Designing a minibinder against enolase-phosphatase E1

This site on enolase-phosphatase E1 asks a binder to meet mixed chemistry. A glycine-containing loop presents a phenylalanine, while the neighbouring helix sets aliphatic side chains among charged and amide groups that are costly to strip of water.

The target sequence is: MTIKAILTDIEGAAGPASFLKDILLPYAREHLGAFIAAHAEDDGIEEALEEAGRLMGGFSLKPDEAEALLQRWMKQGRNPTPLKIIQGRIWQQGYEAGAFTAEIFPDVAPSLGAWKNAGIRLFTYSSSSELAQRLWLGSAGAEVFEGFFDTRVGQKLEEESYKAIAEQLALPAAEILVLSGNEDELDAAKAAGLATALIAREGGGGGNHPVAADFASVTIG

The starting binder, with 63 residues and two helices, is: QFNFSNMTSEEREEMIRALEEMLREIEDEISDVLSDGNYDEDELRILQKQRALAISLLARLRQ

In silico complex, binder last:
Amino acid sequence: MTIKAILTDIEGAAGPASFLKDILLPYAREHLGAFIAAHAEDDGIEEALEEAGRLMGGFSLKPDEAEALLQRWMKQGRNPTPLKIIQGRIWQQGYEAGAFTAEIFPDVAPSLGAWKNAGIRLFTYSSSSELAQRLWLGSAGAEVFEGFFDTRVGQKLEEESYKAIAEQLALPAAEILVLSGNEDELDAAKAAGLATALIAREGGGGGNHPVAADFASVTIG
Amino acid sequence: QFNFSNMTSEEREEMIRALEEMLREIEDEISDVLSDGNYDEDELRILQKQRALAISLLARLRQ
């Protein structure tokens, strides 16, 4: 089967996992309180804070309570939609202020360009919000990607998520190549009939998946 | 507030148990932080706000 689309993760595949862990997440934790204080009534933010209260049983949360809840979710490694929205906006401010610069592996942009020039449709699938994904990939990434999937389509460890993506792309599953640094995500994609490649930025085998050291090493055809 | 009109008894009990577990976890974390003779005041402040949240929500559910 000829590959017609690539569906790629960002964390650990296109960019180092350390950028999320050591830069983005600490920045969000540090700035959450000030952000809520300044923006609680802004469109999109007010709705996100109301949804956070609904997830906790319908409570109306004061700003300090919302901060406490969102901090707790981050500590627990949970990523509910209200948290994703607020994190994305905090990171947007951080990028705009020059507090950090997105970290992308150097092989990524040329490989994406080559695939797009070959007629391959490009998509992301990440646990982060679409805003966060666009910010990490930068303007060049936005120009090459046709779409950005997040967990609104489903969780990345669930086979049905990949089936839903293939259906939305209107492509046979076998014509979609999934790139990820996470073998369990690739297992779910493979169970859905998608092609897979493990992006092994730190080495290692792929189990039941072809291994590429970077995007430039990925075999399409 | 919307809790009382929108939750079944079973959902309320499940939320109470989840909040009780959250509160225990937070209190353990506070104890760990305080056992360090040179604890981080910002970390403690955040944990105390999380504790207050859990207590407040439990009080609302148990009404």
């Amino acid at each position: 089967m000829t590959i017609k689309a690539i569906l790629t993760d960002i964390e650990g595949a296109a960019g180092p996992a350390s950028f999320l862990k050591d830069i983005l997440l600490p920045y969000a934790r540090e700035h959450l309180g000030a952000f809520i204080a300044a923006h609680a009534e802004d469109d999109g933010i007010e709705e996100a804070l109301e949804e956070a209260g609904r997830l906790m049983g319908g409570f109306s949360l004061k700003p300090d309570e919302a901060e406490a809840l969102l901090q707790r979710w981050m500590k627990q490694g949970r990523n509910p939609t209200p948290l994703k929205i607020i994190q994305g906006r905090i990171w947007q401010q951080g990028y705009e202020a020059g507090a950090f610069t997105a970290e992308i592996f150097p092989d990524v942009a040329p490989s994406l360009g080559a695939w797009k020039n070959a007629g391959i449709r490009l998509f992301t699938y990440s646990s982060s919000s679409e805003l966060a994904q666009r910010l990490w990939l930068g303007s060049a990434g936005a120009e090459v990607f046709e779409g950005f999937f997040d967990t609104r389509v489903g969780q990345k460890l669930e086979e049905e998520s990949y089936k839903a993506i293939a259906e939305q792309l209107a492509l046979p599953a076998a014509e979609i190549l999934v790139l990820s640094g996470n073998e369990d995500e690739l297992d779910a994609a493979k169970a859905a009939g998608l092609a897979t490649a493990l992006i092994a930025r730190e080495g290692g085998g792929g189990g039941n998946h072809p291994v590429a050291a970077d995007f430039a090493s990925v075999t399409i055809g | 507030q919307f809790n009382f009109s929108n939750m079944t008894s079973e959902e309320r009990e499940e939320m109470i148990r989840a909040l009780e577990e959250m509160l225990r976890e937070i209190e353990d974390e506070i104890s760990d932080v305080l056992s360090d003779g040179n604890y981080d005041e910002d970390e403690l402040r955040i944990l105390q706000k999380q504790r207050a949240l859990a207590i407040s929500l439990l009080a609302r559910l148990r009404q």

Initially, binder L57, R60 and L61 gather around target F59, binder L53 rests on target E65, A68 and L69, and binder E25 and E29 pair with target R72. All structures and binding outcomes here are computational estimates, and none has been measured. Each design is built on the incumbent, the best so far, and judged against it.

1. The replacements E29D and L61V raise predicted affinity sharply. On helix 1, the shorter D29 keeps the salt bridge to target R72 and still lies against K75, though without bridging to it. Binder E25 trades its bridge to target R72 for a hydrogen bond to Q76. On helix 2, V61 still covers target F59. The shorter acid may fit this basic patch better, but neither replacement is isolated. Both carry forward.

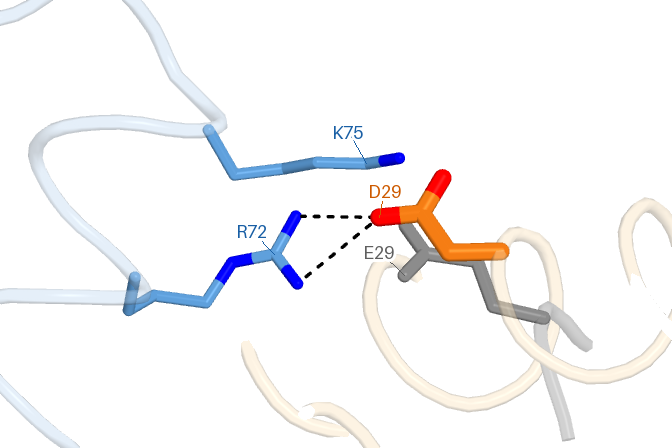
E29D beside target R72 and K75, with the old side chain gray, the new one orange and target residues blue. Throughout, dashed lines are the polar contacts of just the one model drawn; the discussion ignores those that don't recur across predictions.

2. With L53R and S56N, the design comes out far behind in the prediction. Binder L53 had rested on target E65, A68 and L69, whereas S56 only grazed E65, and the variant has no reliable placement. Putting a charge on that largely nonpolar patch is the likelier problem.

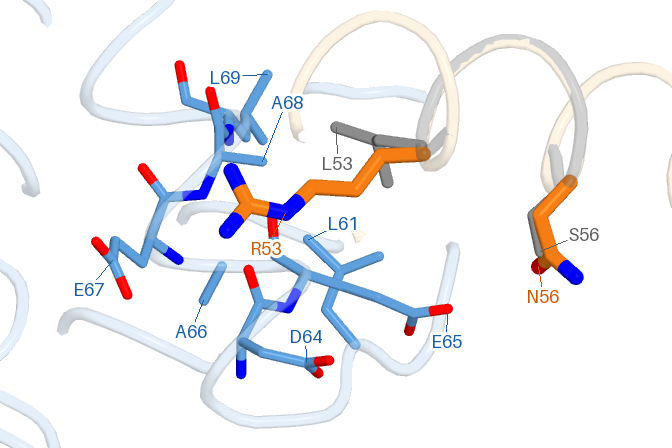
L53R and S56N overlaid on the earlier pose, near target E65, A68 and L69.

3. Combining F2I and E43A is predicted to be damaging. In the binder's N-terminal loop, I2 makes fuller contact than phenylalanine did, meeting target G58 and F59, and binder S56 gains a hydrogen bond to target E65. However, alanine removes the salt bridge from E43 on helix 2 to target K75, a loss that may outweigh those gains.

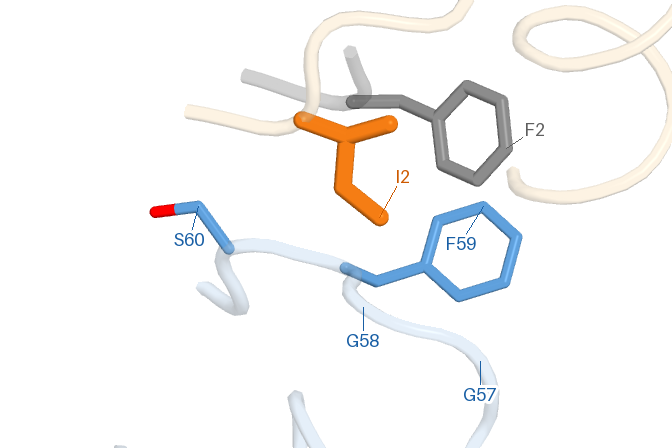
F2I beside the target loop from G57 to S60.

4. F2M and Q50M are predicted to destabilize the complex strongly. Position 2 remains marginal. On helix 2, Q50 had hydrogen-bonded to target R72; methionine touches that arginine without the bond and exchanges target A68 for K75. Binder I26 and D29 also lose their interactions with R72, although E25 regains its bridge. This suggests that the amide helps organize the groups around the arginine.

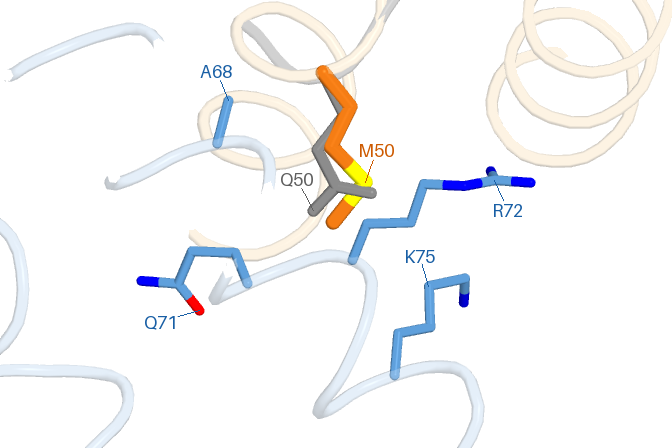
Q50M among target A68, Q71, R72 and K75.

5. After E25W and L53S, predicted affinity falls steeply. No dependable pose emerges. Tryptophan replaces an acid that hydrogen-bonded to target Q76, and serine is probably too small and polar to cover target A68 and L69 as leucine did. Either change could be responsible.

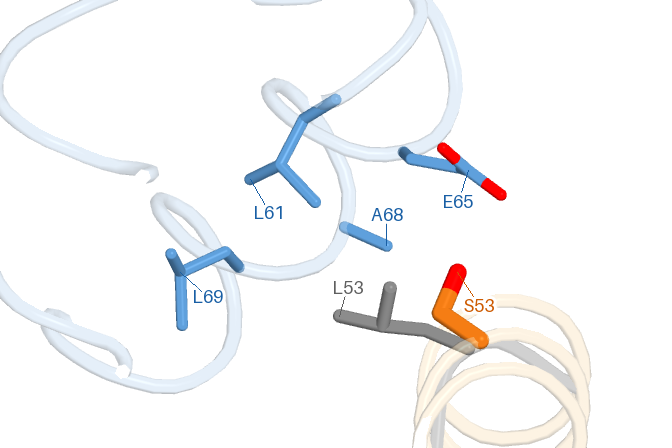
L53S overlaid on the earlier pose, facing target E65, A68 and L69.

6. M15I and D32E, both on helix 1, leave the design far behind in the prediction. Binder M15 had leaned on target F59, D32 had no persistent partner, and the variant's position is uncertain. Branched isoleucine may not reproduce methionine's flexible reach in this setting.

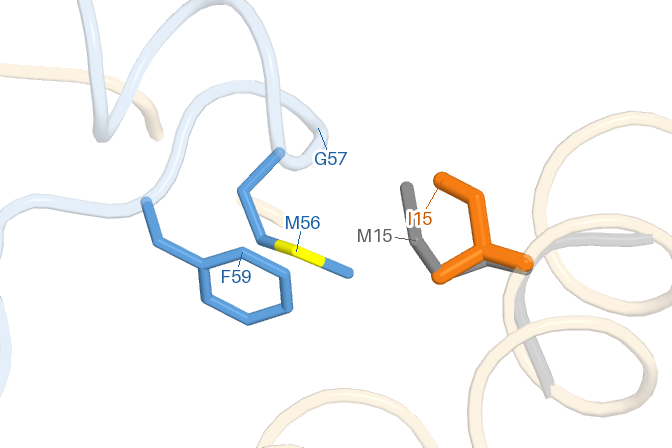
M15I overlaid on the earlier pose, near target M56, G57 and F59.

7. Pairing Q1S with M15I is predicted to be severely damaging. Again the binder finds no clear placement. Q1 had no lasting contact, so suspicion falls on the shared replacement beside target F59, at least within this incumbent's sequence.

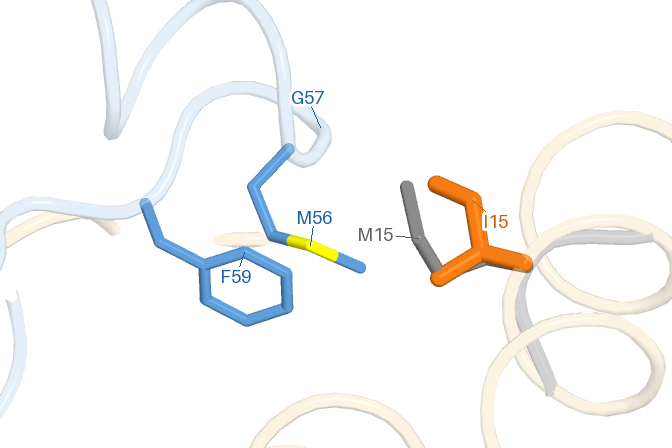
M15I with target M56, G57 and F59, superimposed on the earlier pose.

8. I26Q and L57I bring a large fall in predicted affinity. Binder I26 had lain against target R72 and binder L57 against target F59, but the new contacts cannot be trusted. Added polarity on helix 1 could disturb the first contact, and branching nearer the backbone on helix 2 could disturb the second.

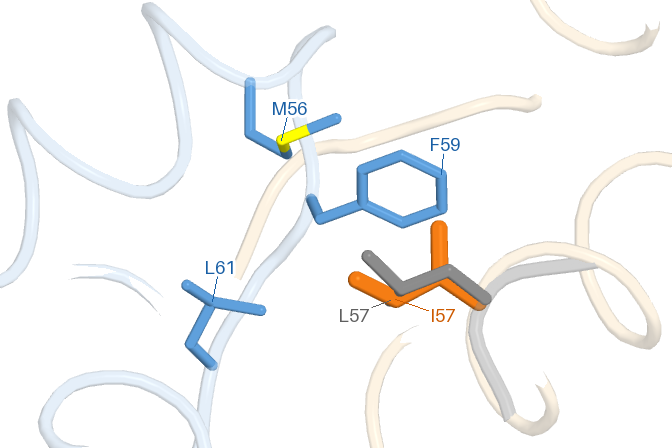
L57I overlaid on the earlier pose, beside target M56, F59 and L61.

9. The design carrying Q1G and R60L comes out far behind in the prediction. It has no convincing pose. Binder Q1 was unengaged, but R60 had touched target F59, hydrogen-bonded to the S60 backbone and paired with E65. Leucine cannot supply those polar interactions, which plausibly explains the result.

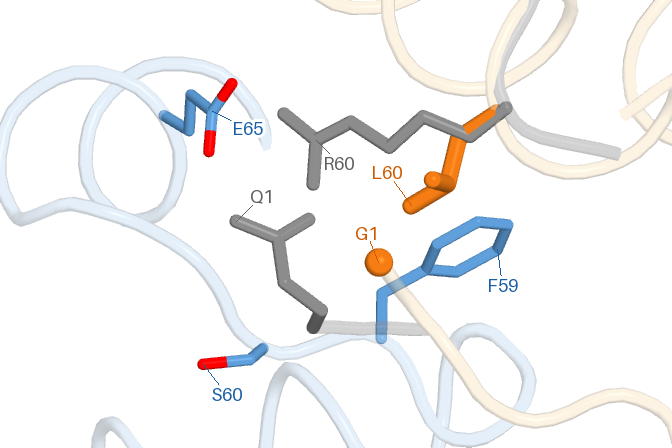
R60L and Q1G overlaid on the earlier pose, near target F59, S60 and E65.

10. Together, Q1S and I46N are predicted to stabilize the complex. The previously unengaged first residue now makes a backbone-to-backbone hydrogen bond with target S60. On helix 2, N46 keeps isoleucine's contact with target Q71 and adds a hydrogen bond, as one amide can with another. Either gain could matter, and both replacements enter the incumbent.

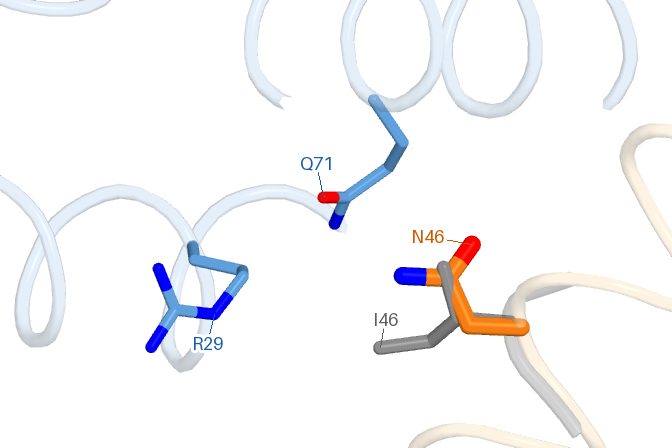
I46N with target R29 and Q71.

11. With L47W and S56R, predicted affinity drops sharply. Binder L47 had only brushed target R72, and binder S56 target E65, so the old contacts explain little. The variant cannot be placed reliably; perhaps these larger side chains crowd the edge of the interface.

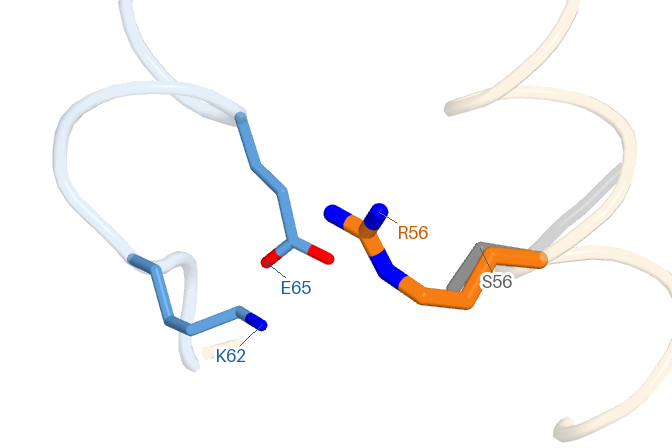
S56R overlaid on the earlier pose, near target K62 and E65.

12. F2W, L57M and R60Y are predicted to destabilize the complex. W2 and M57 both retain contact with target F59, and W2 hydrogen-bonds to the target S60 backbone as binder S1 lets go. Y60 loses arginine's bridge to target E65 and finds no steady partner, while binder L19 and V61 leave target M56 and F59, respectively. Losing the charge pair probably contributes.

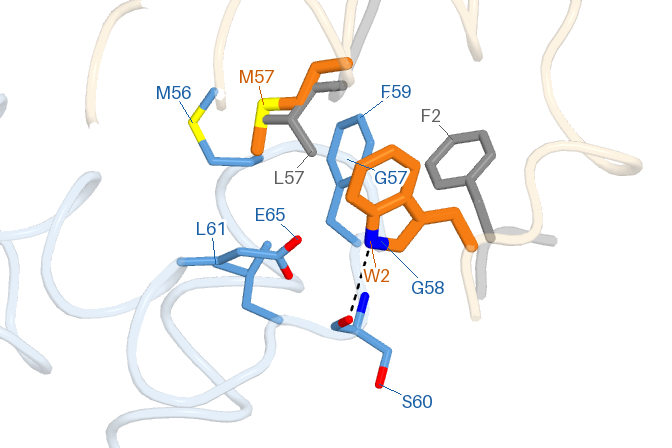
F2W and L57M around target G58, F59 and S60.

13. The combination of N3D, M7H and M15I is predicted to be advantageous. Position 3 still lacks a stable contact, but H7 in the binder loop adds a hydrogen bond to the target G57 backbone. I15 meets target G57 and F59 as methionine did, and binder L19 moves from target M56 to F59. Isoleucine at 15 therefore seems to depend on context, possibly helped by the new loop bond. All three replacements carry forward.

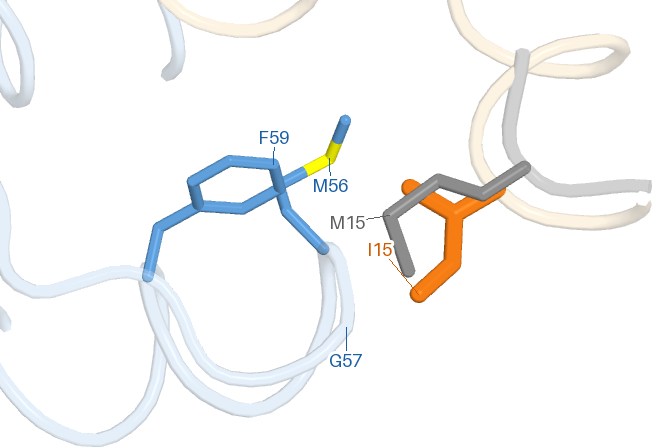
M15I against target M56, G57 and F59.

14. I15W and L19P put the design far behind in the prediction. The binder shifts: W15 leaves target G57 and F59 for M56, W73 and P80, and P19 loses leucine's contact with F59. Binder F2 and F4 find new partners, but the hydrogen bonds from H7 and N46 disappear. Tryptophan's bulk, proline's tendency to break a helix, or both may drive the move.

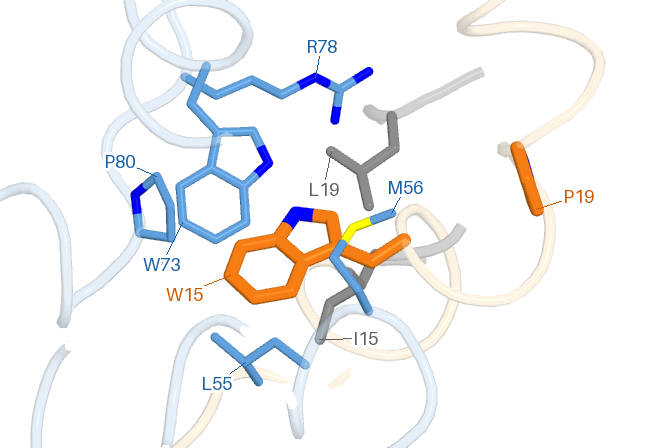
I15W and L19P near target M56, W73 and P80, with the old binder overlaid on the new pose.

15. Introducing F2Y and L47K is predicted to be highly damaging. Binder F2 had rested on target G58, L47 lay at the fringe of target R72, and no credible pose remains. Lysine may be repelled by that arginine, though an effect of tyrosine's hydroxyl cannot be excluded.

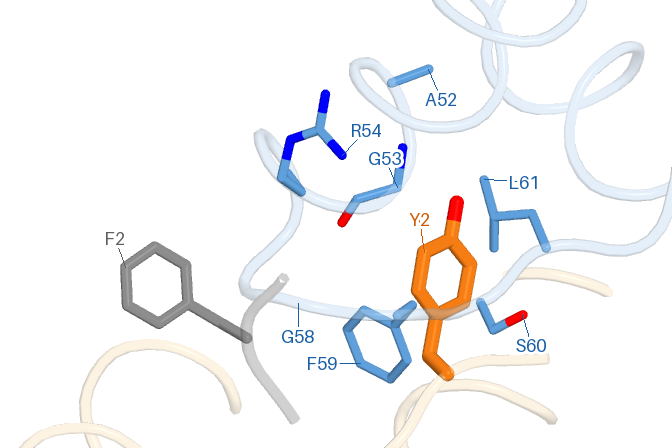
F2Y overlaid on the earlier pose, near target G58, F59 and S60.

Design 13 is the best overall and comes out far ahead of the start in the prediction, with a confidently modelled interface. It carries Q1S, N3D, M7H, M15I, E29D, I46N and L61V.

Its sequence is: SFDFSNHTSEEREEIIRALEEMLREIEDDISDVLSDGNYDEDELRNLQKQRALAISLLARVRQ

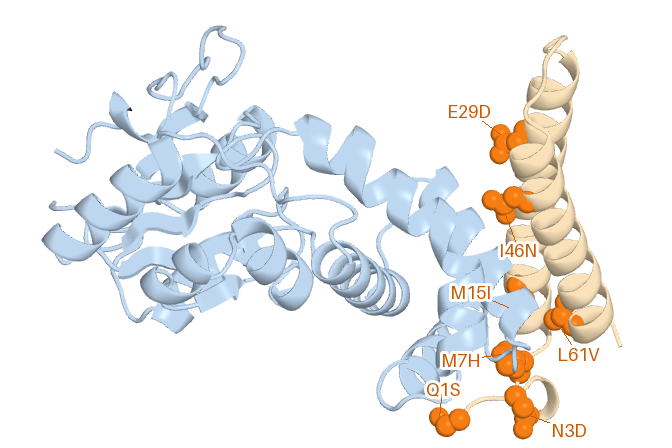
The whole final complex, with the target pale blue, the binder pale orange and side chains that differ from the start as orange spheres.

The predictions favor a binder with a nonpolar centre and well-placed polar partners around it. Aliphatic side chains at binder 15, 19 and 57 cover target F59, leucine at 53 covers target A68 and L69, and binder M22 and I26 lie against target R72. Acids at binder 25, 29 and 43 complement target R72 and K75, while amides at 46 and 50 hydrogen-bond to target Q71 and R72. Binder R60 links the target loop to target E65, and binder F2 and H7 engage that loop's glycines.

Because replacements always come in groups, the warnings are inferences. The predictions disfavor a charged or small polar residue at binder 53, removal of the charges at 43 and 60 or the amide at 50, bulky or basic replacements at 47 and 56, and tryptophan at 15 combined with proline at 19. Even a conservative replacement near target F59 is best judged in the sequence that surrounds it.